Q: The target is a bacterial FAS1-like dehydratase domain-containing protein, possibly just one domain of it: MEKLINDEIRSWIGRADKPIRILVSRRDIVKYSIATEQLNPKYLHGDEAPPMFLFGADRALTRIPDLGPDGLRQDSLLPDLPLKRVMAGGVRQRHMRPIVPGDTLLITRSITDIYEKYGSSGALIFVVYDISVTSEEGELVMQQTQNRIIR

The starting design is a 92-residue minibinder: MSAHEKRLLEILQDLIDKGIMTEEEAEKLLENAEVSYSPEEPMEVEEDLFNDKLEEVWFSVYDRAEELGVKDILEIMEIIMGLMMEIAAEKN

Predicted starting complex, target first:
């Protein structure tokens, strides 16, 4: 079977989107916390953001949620692949510390791996993204690994 | 039932009503989605909707969406993933 991942496709490993910079306000945290019915006073008062503040389903309630699928520019950080139908894959998210009011965060998405896998329905291509959230000082605040599956 | 759980069920029912997902497929998703939450530092949330038990469900749902001209199925599935992660974080 001919390999699906050629040298041109592999050259995309390491490429990154233009970073996005956001300022986290107490108001954003309170608004999200109320909308998501949080019970913990630290979230309701906006002292800390709830864990899913940046990348949760209700992204429209934060300055980042306009990063829905289009916010990540699917066609600008995805190589031409010999397969065409894109599906969402797995997500893993890690928090090094809570996000707090006054944080200025730099969000960077890059491709860390591209590989093929053969499932029951034939060949699949996995594109693995790292989304790093750092402070202005370079401290890692949180990190997400996200997969796209192409068939 | 939390707000996230209500919203997840509403989205699934809408997909069923539109013929994109079957009731059986929605049940399989709810029973077999692998979502983990580790509250220790670093805190971790992990979800894998694309696993051996759900592979056929996802292929069928995406195929039906394409056939019906639904152009935002990727966004909808990402919302579902986010809701399942929110629910997992709430329960731990």
């Amino acid at each position: 079977m001919e390999k699906l991942i050629n040298d041109e496709i592999r050259s995309w490993i390491g490429r990154a989107d233009k970073p996005i910079r956001i300022l986290v306000s107490r108001r954003d945290i309170v608004k999200y916390s109320i909308a998501t019915e949080q019970l913990n006073p630290k979230y309701l008062h906006g002292d800390e953001a709830p864990p899913m503040f940046l990348f949760g389903a209700d992204r429209a309630l934060t300055r980042i949620p306009d990063l829905g699928p289009d916010g990540l520019r699917q066609d600008s950080l995805l190589p031409d692949l010999p397969l065409k139908r894109v599906m969402a894959g797995g997500v893993r998210q890690r928090h090094m510390r809570p996000i707090v009011p006054g944080d200025t965060l730099l969000i960077t998405r890059s491709i860390t791996d591209i590989y093929e896998k053969y499932g029951s329905s034939g060949a699949l291509i996995f594109v693995v993204y790292d989304i790093s959230v750092t402070s202005e000082e370079g401290e890692l605040v949180m990190q997400q690994t996200q997969n796209r599956i192409i068939r | 039932m939390s707000a996230h759980e209500k919203r997840l069920l509403e989205i699934l029912q809408d997909l069923i009503d539109k013929g994109i997902m079957t009731e059986e497929e929605a049940e399989k998703l709810l029973e077999n989605a692998e979502v983990s939450y580790s509250p220790e530092e670093p805190m971790e949330v992990e979800e894998d909707l694309f696993n051996d038990k759900l592979e056929e469900v996802w292929f069928s749902v995406y195929d039906r969406a394409e056939e019906l001209g639904v152009k935002d199925i990727l966004e909808i599935m990402e919302i579902i993933m986010g809701l399942m992660m929110e629910i997992a974080a709430e329960k731990n």

How does it sit?

A: Every structure and effect here comes from a computational model, with nothing measured in a lab. Binder residues 43 to 47 form a strand that pairs with target V91, Q93 and H95. The binder's third helix covers target M87 and forms salt bridges with target R85 and R151. Its fourth helix lies over target M52 and V91, and its first touches target T36 and E37.

Q: What does D63->Y do in the binder's third helix?

A: It is predicted to be strongly deleterious. Aspartate bridges target R85 and R151, whereas tyrosine is bulky and uncharged. Losing that charge pairing is a likely cause, but the model cannot place this variant reliably. D63 stays.

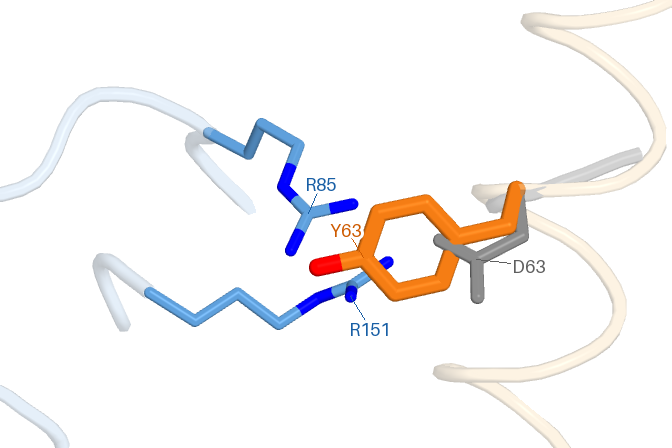
D63->Y is overlaid on the parent's pose, with the old side chain gray, the new one orange, and target R85 and R151 blue. Here and below, any dashes link polar atoms that lie close in one sampled model; the description keeps to bonds found in a majority of the models.

Q: What about P42->M, in the loop before the pairing strand?

A: The predicted effect is neutral. Either residue rests against target M96, and a new hydrogen bond from binder E55 to target S120 brings no clear advantage. P42 remains.

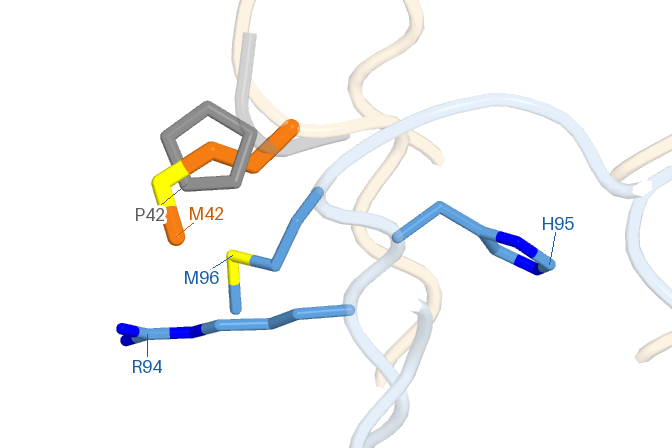
P42->M is shown with target R94, H95 and M96.

Q: And H4->T, in the first helix?

A: The modelled interface deteriorates, so H4 is kept. Histidine packs against target T36, which the shorter threonine hardly reaches. The binder shifts: its Y37 and L49 gain contacts, but its M43 loses packing and a backbone hydrogen bond with target H95, and its E44 stops packing against target R94. Histidine may therefore help hold the whole binder in position.

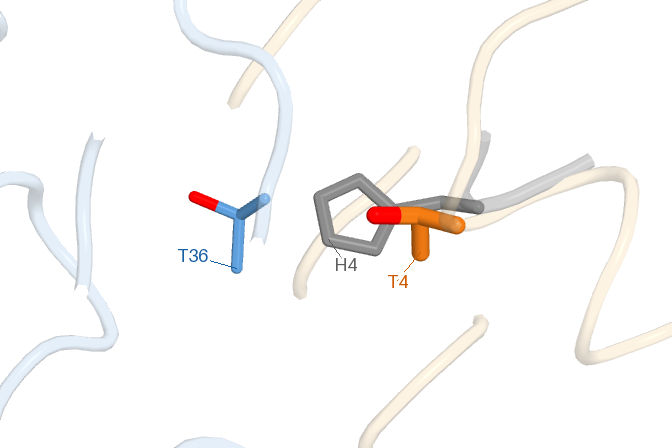
H4->T is shown beside target T36.

Q: How does A89->I fare in the fourth helix?

A: This variant is far more likely to bind, by the model, and becomes the parent sequence. Alanine has no consistent target contact, while isoleucine reaches target P51 and M52, probably burying more nonpolar surface. Elsewhere, binder H4 hydrogen-bonds to the backbone of target T36, binder K71 meets target L72, and binder E78 gains a salt bridge with target R59.

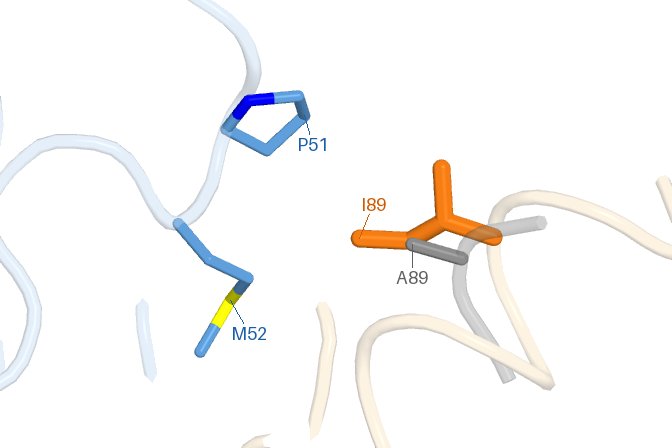
A89->I is shown with target P51 and M52.

Q: What follows from E47->V, in the pairing strand?

A: The modelled interface improves, and V47 joins I89 in the parent sequence. The backbone hydrogen bond to target V91 persists, binder L49 adds one to target G89, and binder M81 gains packing against target G90. Valine favors strand geometry, which may help extend the pairing.

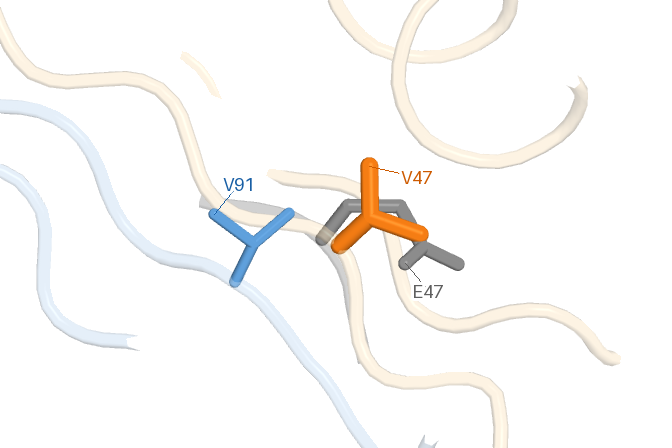
E47->V is shown beside target V91.

Q: What does A3->K do in the first helix?

A: It is predicted to be neutral, so A3 stays. Lysine keeps alanine's packing against target E37 and adds a hydrogen bond to the backbone of target A35, with no evident benefit.

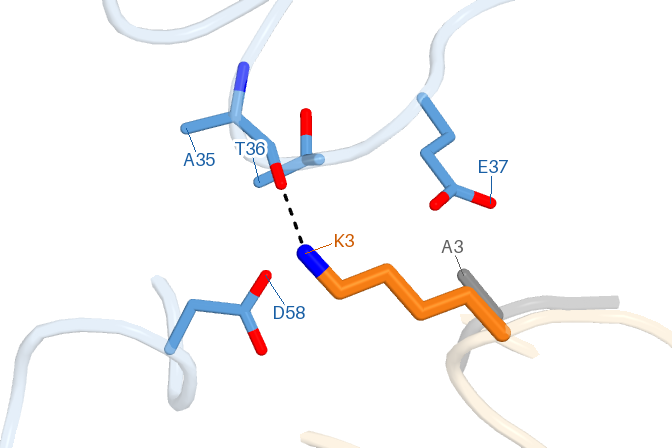
A3->K is shown with target A35, T36, E37 and D58.

Q: And the opposite charge, A3->E?

A: The predicted effect is again neutral, and alanine is retained. Glutamate still lies against target E37 despite their like charges, suggesting that charge matters little here.

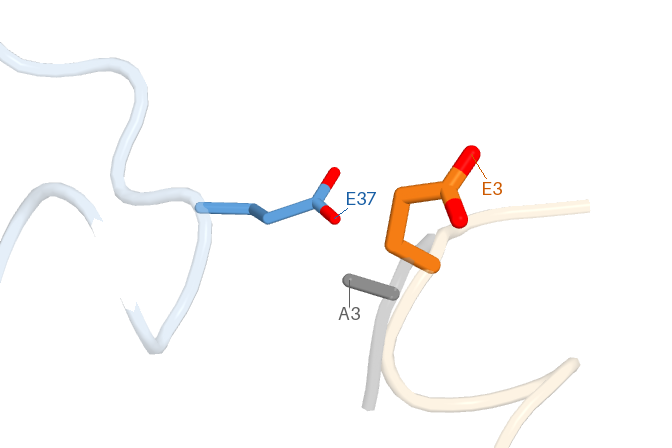
A3->E is shown beside target E37.

Q: What about W58->I, in the third helix?

A: The substitution is predicted to be beneficial and enters the parent sequence. Both residues only graze target M87, while binder F50 loses its packing with that residue and binder L74 with target A88. These contacts do not explain the gain.

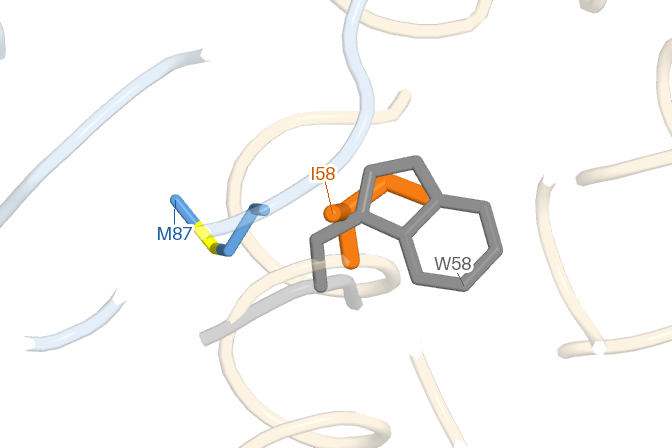
W58->I is shown beside target M87.

Q: How does E78->D fare in the fourth helix?

A: The modelled interface holds level, so E78 stays. Glutamate bridges target R59 and R148, but the shorter aspartate keeps only R148, suggesting that the R59 bridge is dispensable. Binder L74 also trades target V86 for A88.

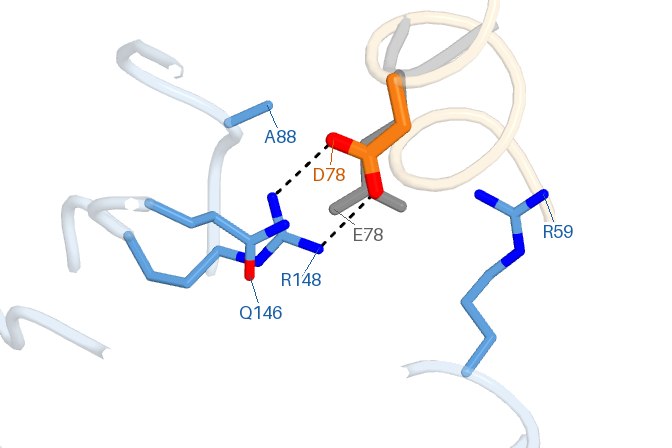
E78->D is shown with target R59, A88, Q146 and R148.

Q: And E41->V, in the loop before the pairing strand?

A: It is predicted to be neutral and is not carried forward. Glutamate skims target M96, and valine skims both H95 and M96, so probably neither contributes much.

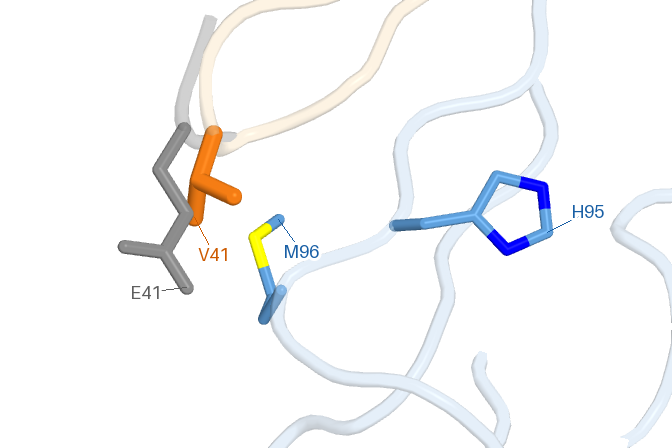
E41->V is shown with target H95 and M96.

Q: What does A3->T do in the first helix?

A: By the model, binding is about as likely as before. Threonine adds a hydrogen bond to target E37 on top of the existing packing, but the parent sequence keeps alanine.

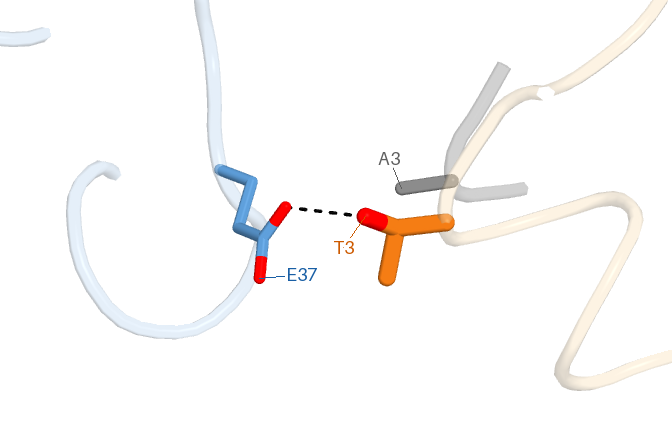
A3->T is shown beside target E37.

Q: What about M43->Y, in the pairing strand?

A: The predicted effect is neutral, leaving M43 in place. Both residues pack against target P51 and H95 and pair with the latter's backbone. Tyrosine adds another hydrogen bond to target H95, and binder L74 regains target A88, but methionine seems to supply what is needed.

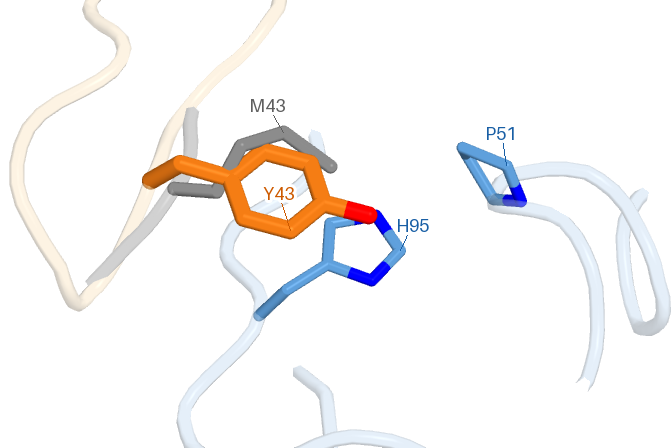
M43->Y is shown with target P51 and H95.

Q: And E46->W, further along that strand?

A: The modelled interface neither improves nor deteriorates, and E46 stays. Either side chain lies against target R92, and the large ring finds no additional partner.

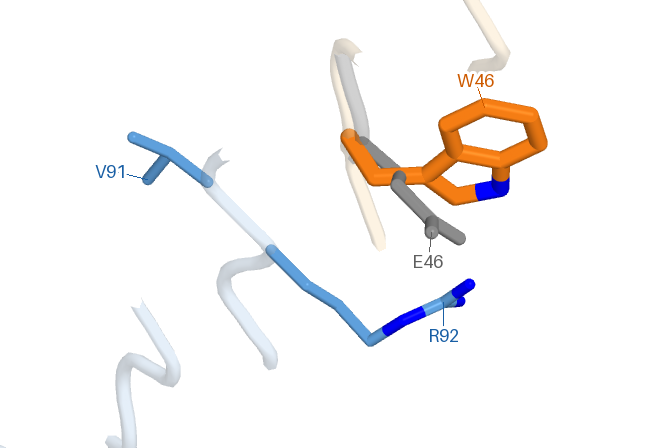
E46->W is shown with target V91 and R92.

Q: How does E55->Y fare in the third helix?

A: It is predicted to be neutral, so E55 remains. Glutamate and tyrosine each hydrogen-bond to target S120, an interaction that apparently needs no negative charge.

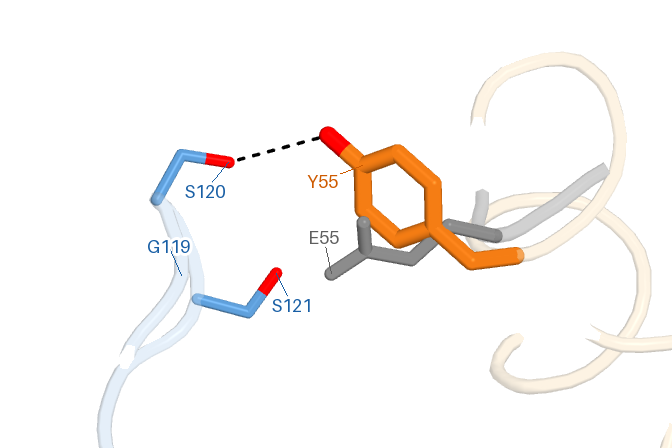
E55->Y is shown with target G119, S120 and S121.

Q: What follows from G82->V, in the fourth helix?

A: The variant is about as likely to bind, by the model, and is set aside. Valine packs against target M52 and F55, which glycine scarcely reaches, and binder L74 regains target A88. Extra nonpolar contact does not always bring a predicted gain.

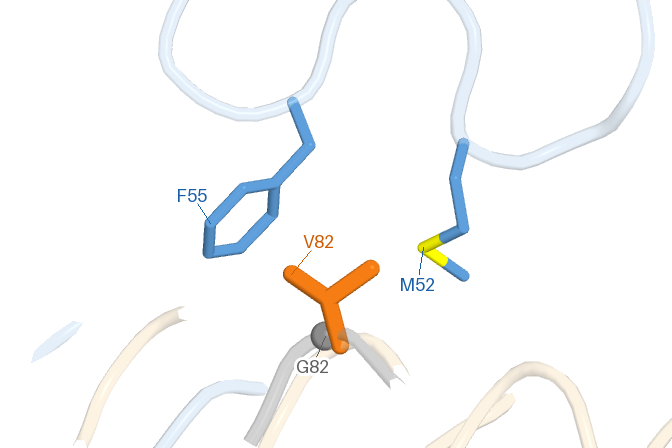
G82->V is shown with target M52 and F55.

Q: And A3->S, in the first helix?

A: The predicted effect is neutral, and A3 stays. Like threonine, serine keeps the packing and adds a hydrogen bond to target E37, while binder E66 gains a salt bridge with target R85. This position near the chain's start appears broadly tolerant.

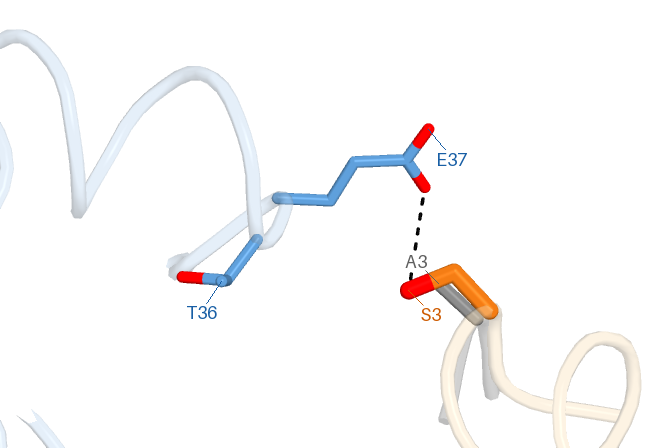
A3->S is shown with target T36 and E37.

Q: What does V45->I do in the pairing strand?

A: The modelled interface fares much the same, so V45 is kept. Binder L74 regains target A88, and the hydrogen bond to target Q93 persists. That bond runs between backbones, and both branched residues probably support it equally well.

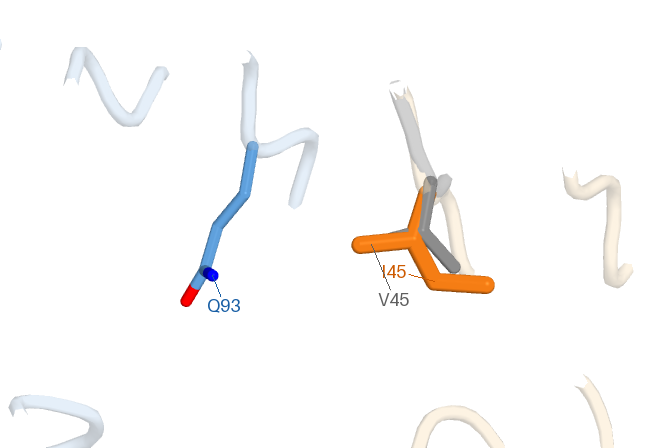
V45->I is shown beside target Q93.

Q: And its neighbor, E44->D?

A: It is predicted to be neutral, and E44 stays. Aspartate loses glutamate's packing against target R92 but keeps the salt bridge to it and the packing against target R94, which may be enough.

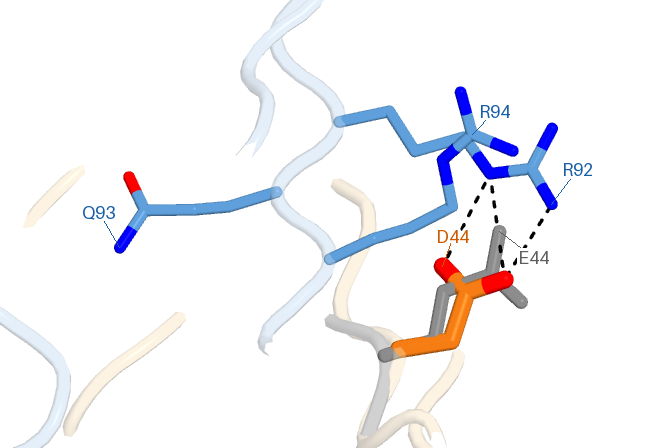
E44->D is shown with target R92, Q93 and R94.

Q: Which design comes out best overall?

A: The variant carrying E47->V, W58->I and A89->I has a confidently predicted interface and is far more likely to bind than the start, by the model: MSAHEKRLLEILQDLIDKGIMTEEEAEKLLENAEVSYSPEEPMEVEVDLFNDKLEEVIFSVYDRAEELGVKDILEIMEIIMGLMMEIAIEKN

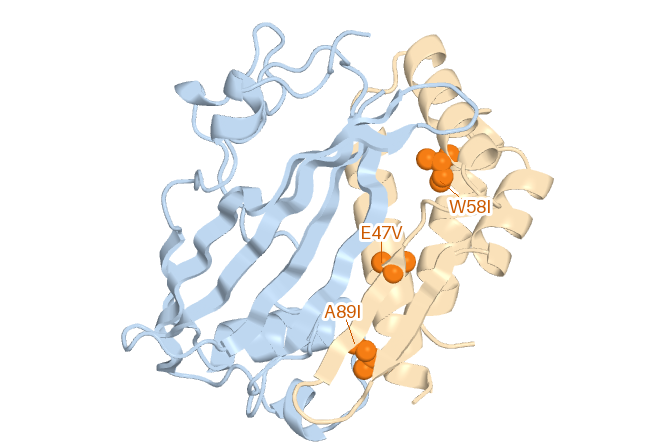
The final complex shows the target in pale blue and the binder in pale orange, with the side chains that differ from the start as orange spheres.

Q: What does this target want from a binder?

A: The predictions favor backbone pairing along target G89 to H95, with strand-forming valine at binder position 47. They favor a sizeable nonpolar side chain at position 89 against target P51 and M52, aspartate at 63 facing target R85 and R151, and histidine at 4 beside target T36. Isoleucine is preferred to tryptophan at 58, for unclear reasons. Binder F50, F59, Y62, L74, M81 and M85 supply further packing, though no variant tests them.

The predictions argue against tyrosine at binder position 63 and threonine at 4. Positions 3, 41 to 46, 55, 78 and 82 tolerate the substitutions tried, but added bulk or hydrogen bonds there bring no predicted advantage.